# Varying an antibody against a Methanocella CRM domain

The target is a CRM domain-containing protein from Methanocella. The site in question spans helices, their adjoining loops and a neighbouring strand.

Target sequence: METKRILELRGQAAKIEASTHVGKNGVTPSLIDELKRQLKDNKLIKVKLLKSAVEAMPREELAKELAEKTRSELIEVKGNTVVLFKR

Starting antibody Fv: VH: QVQLVQSGAEVKKPGASVKVSCKASGYINKKSFVHWVRQAPGQGLEWMGRIYPKSGETKYAPRLQDRVTMTRDTSTSTVYMELSSLRSEDTAVYYCARHEFGKNDNEPTGFYWGQGTTVTVSS VL: DVVMTQSPLSLPVTLGQPASISCKSSQSLRIYGIDNFLNWFQQRPGQSPRRLIYKTSIRDSGVPDRFSGSGSGTDFTLKISRVEAEDVGVYYCMQDFSPPYTFGQGTRLEIK

The two are predicted to dock like this:
Amino acid sequence: METKRILELRGQAAKIEASTHVGKNGVTPSLIDELKRQLKDNKLIKVKLLKSAVEAMPREELAKELAEKTRSELIEVKGNTVVLFKR
Amino acid sequence: QVQLVQSGAEVKKPGASVKVSCKASGYINKKSFVHWVRQAPGQGLEWMGRIYPKSGETKYAPRLQDRVTMTRDTSTSTVYMELSSLRSEDTAVYYCARHEFGKNDNEPTGFYWGQGTTVTVSS
Amino acid sequence: DVVMTQSPLSLPVTLGQPASISCKSSQSLRIYGIDNFLNWFQQRPGQSPRRLIYKTSIRDSGVPDRFSGSGSGTDFTLKISRVEAEDVGVYYCMQDFSPPYTFGQGTRLEIK
């Protein structure tokens, strides 16, 4: 994906609110199933990493796992939010 | 900044276990993974797994997950790698490597290696 | 598993000349975002490895600027603009995006 396209998606993501959270149980199968559904419907989604999640694993690793298991692109990790995109 | 000192060389027989230690000293960034990487004689590098010492969370290479255990002792800033049911092909130099994470995406990260521990498995 | 394939495996070079090492991944590292999780390590004879480059192109602290990394997707390159005697050793690429993390086979750089 081109850098220009990623910057465009980051701009769009600024207008999106996170509706799904990653908590103390980390990245679970049920969470992944829900995120796949949201990606199918919206293509661009935002996920919030709760304090309990980031205490258990670095946020960068949580973000990589989310992208890998949803088969989506990791667009941004900013603060404790993760932006995912699926074409 | 961080220094990693590993335990000394070991000679083991097939079927035995080995436990290698990796002690961190100096400035220790708690947002760090510790990886274990081995190198058989004349061969390349093989990732074995990693531990997040802050939480104790581990991830192992699937080829080794039934035989490898990684643990930590936070009071001594030491991590351990134990490999069981040793075979001759486990003869290698075993490295610990500490991967530091920055606070933000743009912050520099560190990556530091221990001196290596030679494990010889001889029949 | 993501397979990392380096070429050449042996690289004799004349002192002061440029060197280039290729690393190809079996899966696109770009699919997982803009941060290509591609690292380059140097292992001098008898020493532990040392990271040179992370995220494809970012030099680690204390690494001379004659080392540069580039690439994206599946194709990555480490370049040394002018090889020095201290550069002798084995160079490894490694992906650290998808476990198990995997290394290339190594490229042995020698002065001829």

Binder residues are marked HC (heavy chain) or LC (light chain), and unmarked residues belong to the target. Numbering runs sequentially along each chain. Nothing here is measured in a lab: structures and outcomes alike are computed. Each design is built on and compared with the reference, the best design so far.

## HC F33A/LC I31L

HC F33 rests against M57, P58 and E61, while LC I31 grazes S72, E73 and L74. Is predicted binding weaker or stronger with HC F33A/LC I31L?

Weaker, so the reference stays. No reliable pose emerges to explain why, though losing the aromatic ring plausibly costs more than exchanging similar aliphatic side chains.

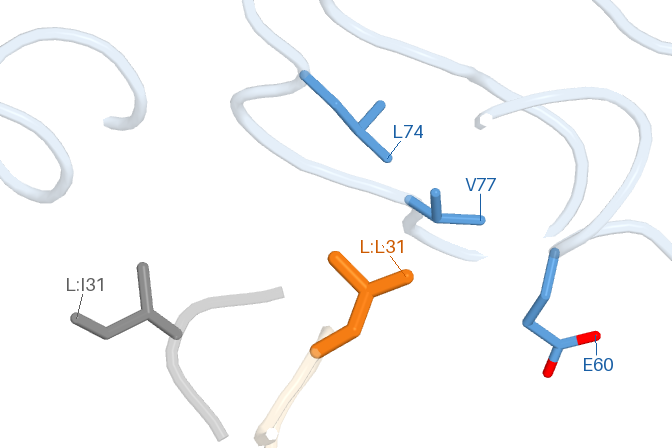
LC I31L near E60, L74 and V77, with the old binder overlaid on the new pose (old side chain gray, new orange, target residues blue). Throughout, dashed lines are the polar contacts of just the one model drawn; the discussion ignores those that don't recur across predictions.

## HC K103Y/LC I31K

HC K103 hydrogen-bonds to R59 through its backbone, and LC I31 brushes S72 to L74. Would HC K103Y/LC I31K improve the binder?

Probably not; it looks far worse and is dropped. The pose is uncertain, so neither the bulky tyrosine nor the new LC charge can be singled out.

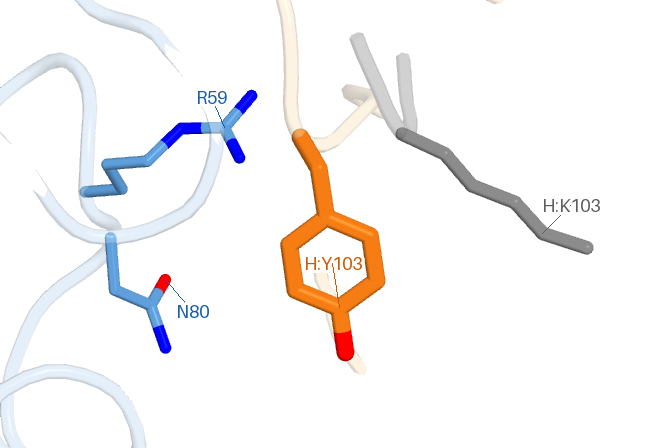
HC K103Y with R59 and N80.

## LC Y32P/S98R

LC Y32 lightly touches S72 to L74, and LC S98 just reaches E68. Does LC Y32P/S98R leave the target held more firmly?

No, about as firmly in the prediction, and the reference stands. Proline contacts E73 and forms a backbone-to-backbone hydrogen bond with L74, while arginine makes a salt bridge with E68. The cost of shedding water may offset these polar gains.

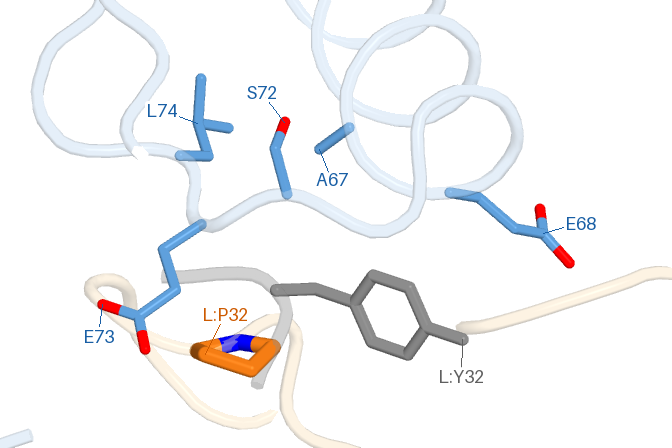
LC Y32P with A67, E68, S72, E73 and L74.

## LC R30F/I31L

LC R30 skims M1, and LC I31 skims S72 to L74. Does LC R30F/I31L retain, exceed or fall short of the reference's binding?

It is predicted to retain it, and is not adopted. Phenylalanine lies against M1, but leucine only grazes A67 and S72. Contact with a chain end, which is often mobile, may be worth little.

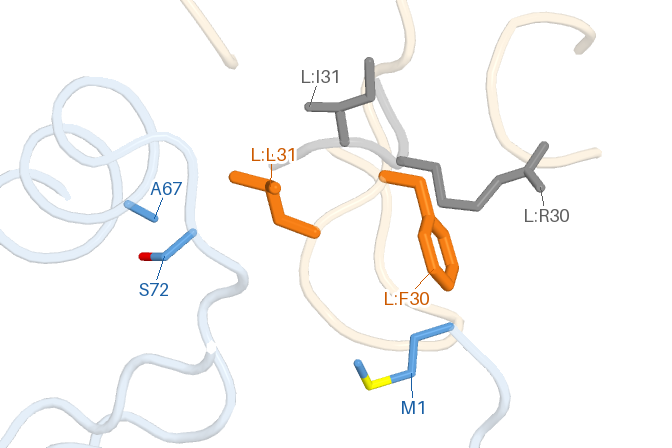
LC R30F/I31L near M1, A67 and S72, with the old binder overlaid.

## HC Y52V/LC I31R

HC Y52 covers A56, M57 and P58, whereas LC I31 hardly meets S72 to L74. How does HC Y52V/LC I31R change affinity?

It lowers predicted affinity sharply, and the pair is discarded. No dependable pose results. Valine may be too short to replace the ring, and arginine may be unwelcome beside the nonpolar L74.

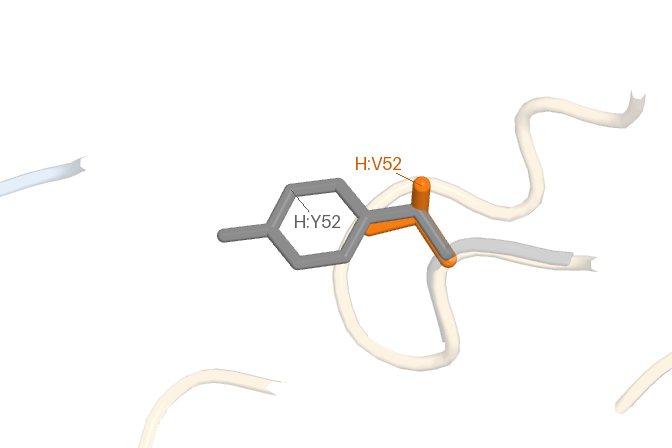
HC Y52V with the old binder overlaid and no target residue close enough to draw.

## HC F33A/F101Y

HC F33 contacts M57, P58 and E61, and HC F101 leans on P58 and E60. Is the binder with HC F33A/F101Y expected to be weaker or stronger?

Weaker, so neither replacement is kept. Alanine has no stable contact, while tyrosine meets P58, E60 and E61 and hydrogen-bonds to E61. The pose shifts: salt bridges form from LC K55 to E60 and LC D96 to K64, but HC Y52 leaves A56, HC K54 leaves E55 and HC E57 leaves M57. Both designs containing HC F33A fare worse, suggesting that this ring helps seat the heavy chain.

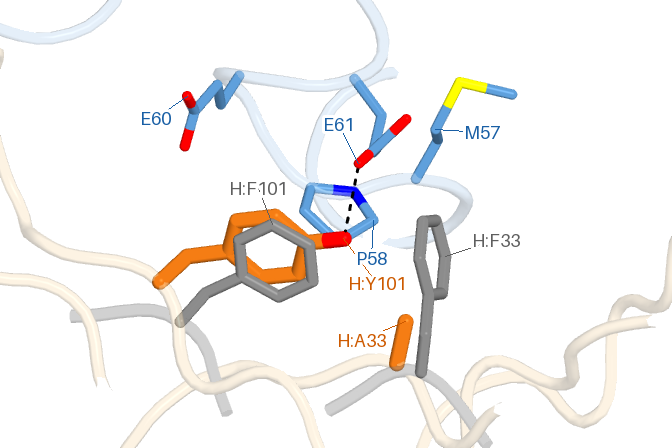
HC F33A/F101Y with M57, P58, E60 and E61.

## HC R50F/LC F97W

HC R50 has only a glancing contact with M57, as LC F97 has with K64. Would HC R50F/LC F97W make a better binder?

Probably not; it looks much worse and is set aside. There is no trustworthy pose to inspect. Both positions lie near where the antibody chains meet, so new bulk might disturb the loops.

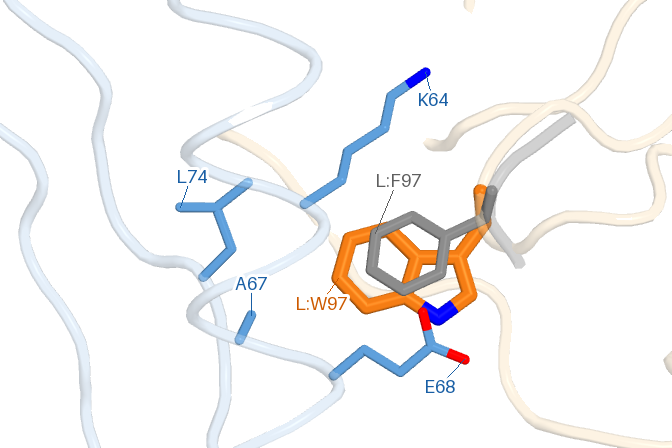
LC F97W with K64, A67, E68 and L74.

## HC F101W/LC F97Q

HC F101 sits against P58 and E60, and LC F97 brushes K64. Is the target bound more firmly with HC F101W/LC F97Q?

No, about as firmly as modelled, so the reference remains. Tryptophan contacts P58, E60 and E61 and hydrogen-bonds to E60, while glutamine still only brushes K64. Salt bridges appear from LC K55 to E60 and LC D96 to K64. The added contacts do not explain the unchanged outcome.

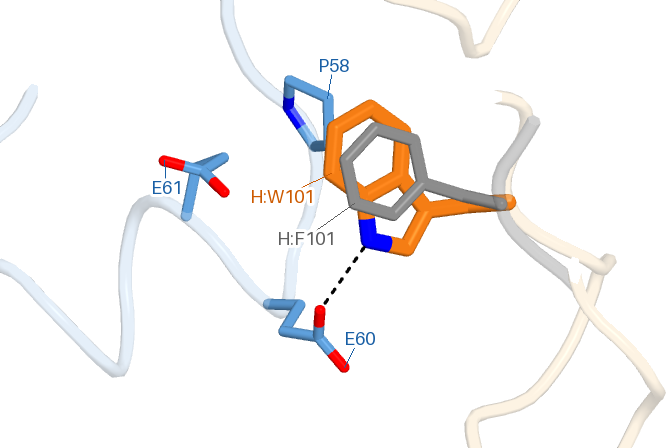
HC F101W with P58, E60 and E61.

## LC I31H/S98R

LC I31 grazes S72 to L74, and LC S98 grazes E68. Does LC I31H/S98R match, exceed or fall short of the reference's binding?

It is predicted to fall short, and is dropped. Histidine only skims E73, while arginine again pairs with E68. Since that arginine was tolerated alongside LC Y32P, the more polar histidine is the likelier culprit.

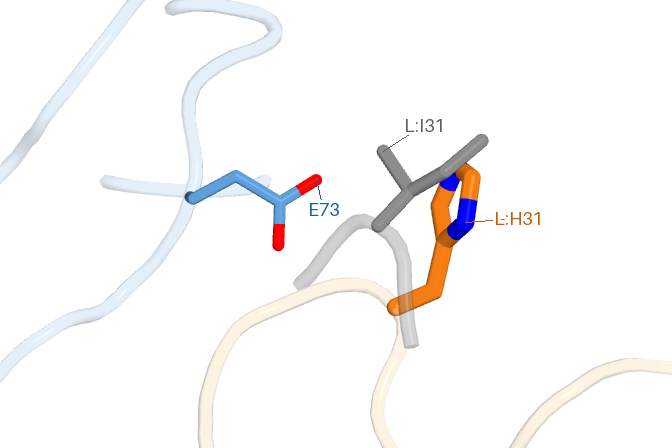
LC I31H with E73.

## HC F33H/Y52I

Both HC F33 and HC Y52 press on M57 and P58, with the former also reaching E61 and the latter A56. What does HC F33H/Y52I do to affinity?

It greatly lowers expected affinity, and the reference is unchanged. The pose is unresolved, but a polar ring and a branched side chain probably cover methionine and proline less well than the original aromatics.

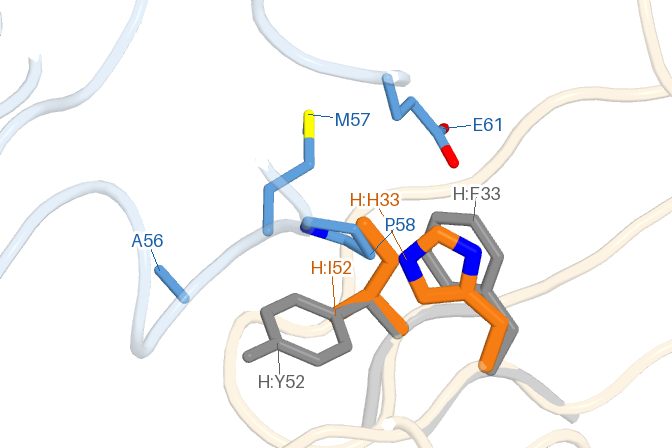
HC F33H/Y52I near A56, M57, P58 and E61, with the old binder overlaid.

## LC Y32I/G33A

LC Y32 scarcely meets S72 to L74, and LC G33 just reaches L74. Is modelled binding weaker or stronger with LC Y32I/G33A?

Stronger, and this design becomes the reference. Isoleucine settles against L74, and alanine against M1 and I6. Nonpolar packing likely helps, and replacing glycine may also steady the loop, though the effects cannot be separated.

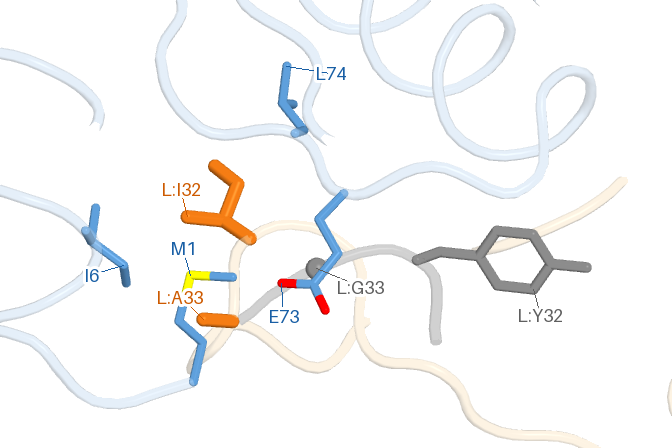
LC Y32I/G33A near M1, I6, E73 and L74, with the old binder overlaid.

## HC S55G/LC D96K

HC S55 touches A56 and hydrogen-bonds to its backbone, while the backbone of LC D96 bonds to K64. Would HC S55G/LC D96K improve on the new reference?

Probably not; it looks far worse and is rejected. No pose is reliable. Glycine removes the bonding hydroxyl, and lysine brings positive charge near K64, so either could be responsible.

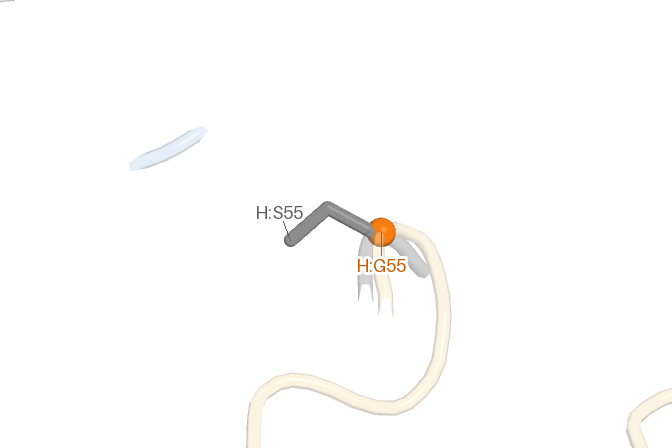
HC S55G with the old binder overlaid and no target residue within drawing range.

## HC F101I/LC R30F

In the reference, HC F101 rests on P58 and E61, and LC R30 skims M1. Does HC F101I/LC R30F hold the target more firmly?

Yes, more firmly in the prediction, and both replacements are carried forward. Isoleucine keeps the P58 contact, phenylalanine has no lasting partner, and HC R50 gains a salt bridge with E61. The smaller HC side chain may make room for that bridge, although an indirect LC effect remains possible.

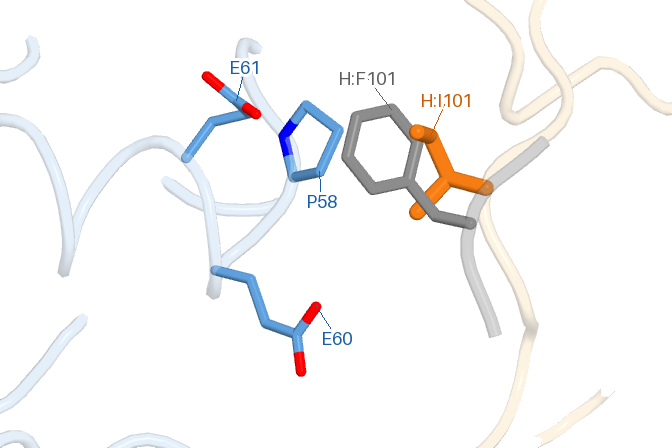
HC F101I with P58, E60 and E61.

## LC I31L/I34L

LC I31 now lies against K64 and L74, and LC I34 against L74. Does LC I31L/I34L retain, exceed or fall short of the reference's binding?

It is predicted to exceed it by a wide margin, and becomes the reference. LC L31 adds A67, and LC L34 adds E60 and K64. Elsewhere, HC K31 pairs with E60 and LC F97 closes on K64, while HC K54 loses its bridge to E55. Leucine branches farther from the backbone than isoleucine and may fit better between helix and strand. Earlier designs with LC I31L show no gain, so the benefit may depend on LC I34L or the remodelled loop.

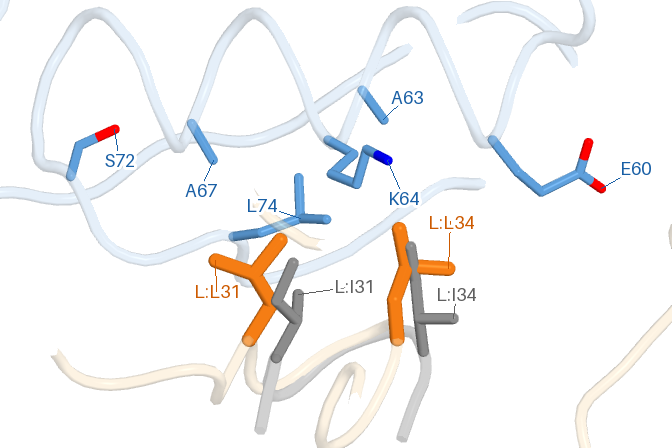
LC I31L/I34L with E60, A63, K64, A67, S72 and L74.

## HC S55I/LC A33H

HC S55 hydrogen-bonds to the A56 backbone. LC A33 nestles against L74 and E76, bonding backbone to backbone with L74. How does HC S55I/LC A33H affect affinity?

Computed affinity falls steeply, so the reference stays. Isoleucine touches A56 without the hydrogen bond. Histidine leaves L74 for E76 and V77, bonding to the V77 backbone. HC K59 gains a bridge to E65, but HC K31 loses its bridge to E60, and HC Y52 and HC E57 slip off A56. The new contacts apparently cannot replace the original anchors.

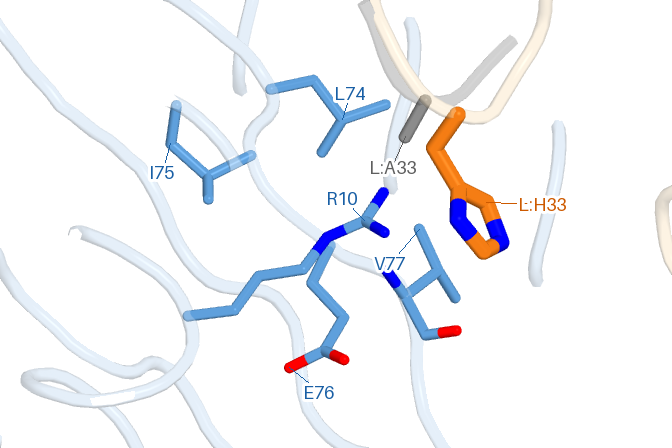
LC A33H with R10, L74, I75, E76 and V77.

## LC A33S/L34V

LC A33 lies along L74 and E76, and LC L34 spans E60, K64 and L74. Is predicted binding weaker or stronger with LC A33S/L34V?

Weaker, and the pair is not kept. Serine touches L74 and hydrogen-bonds to the L74 and I75 backbones, but valine only grazes L74. The shorter side chain's lost packing probably outweighs any polar gain.

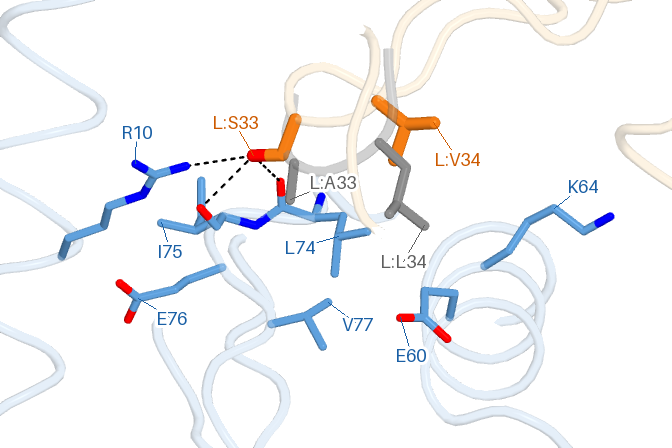
LC A33S/L34V with R10, E60, K64 and L74 to V77.

## HC K31Y/I101D

HC K31 touches P58 and pairs with E60, despite lying near the positive R59. HC I101 now only brushes E60. Would HC K31Y/I101D make the binder better?

Probably not; it looks far worse and is discarded. Tyrosine lies against V54 and E55, aspartate sits near E60, and HC F33 loses M57. Trading attraction to E60 for repulsion is a likely cause, despite a new bridge from HC D105 to R59.

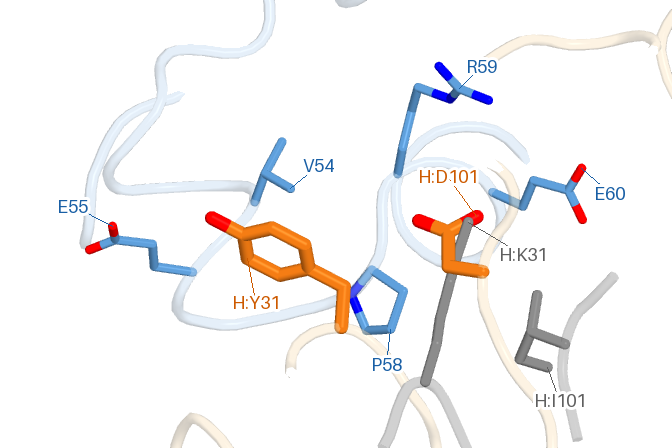
HC K31Y/I101D with V54, E55, P58, R59 and E60.

## HC F101I with LC R30F/I31L/Y32I/G33A/I34L

This combination is the best design overall. Its interface is confidently modelled, and it is predicted to bind far better than the start.

Final sequence: VH: QVQLVQSGAEVKKPGASVKVSCKASGYINKKSFVHWVRQAPGQGLEWMGRIYPKSGETKYAPRLQDRVTMTRDTSTSTVYMELSSLRSEDTAVYYCARHEIGKNDNEPTGFYWGQGTTVTVSS VL: DVVMTQSPLSLPVTLGQPASISCKSSQSLFLIALDNFLNWFQQRPGQSPRRLIYKTSIRDSGVPDRFSGSGSGTDFTLKISRVEAEDVGVYYCMQDFSPPYTFGQGTRLEIK

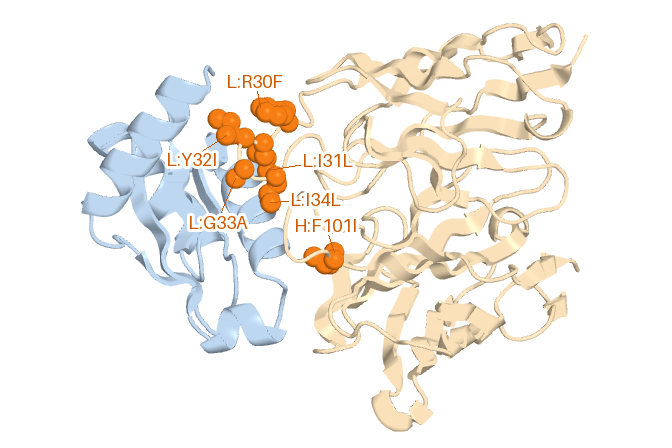
The whole final complex, with the target pale blue, the binder pale orange and side chains that differ from the start as orange spheres.

## What this target wants

The predictions favor an aliphatic light-chain loop between the target's helix and strand. Leucines at LC 31 and 34 cover K64 and L74, isoleucine at LC 32 meets M1, I6 and E73, and a small alanine at LC 33 bonds through its backbone to L74.

On the heavy chain, they favor aromatic HC F33 and HC Y52 over M57 and P58, the HC S55 hydroxyl at A56, and a compact nonpolar residue at HC 101. Positive HC K31 and HC R50 complement E60 and E61, while LC D96, LC S98 and LC Y101 supply hydrogen bonds along the same helix.

They disfavor designs that remove those rings or that hydroxyl, put bulk at LC 33, shorten LC 34, make LC 31 polar, or place like charges near E60 or K64. Because replacements come in pairs, each assignment is an inference. Overall, the predictions favor well-fitted nonpolar side chains over simply adding salt bridges or larger rings.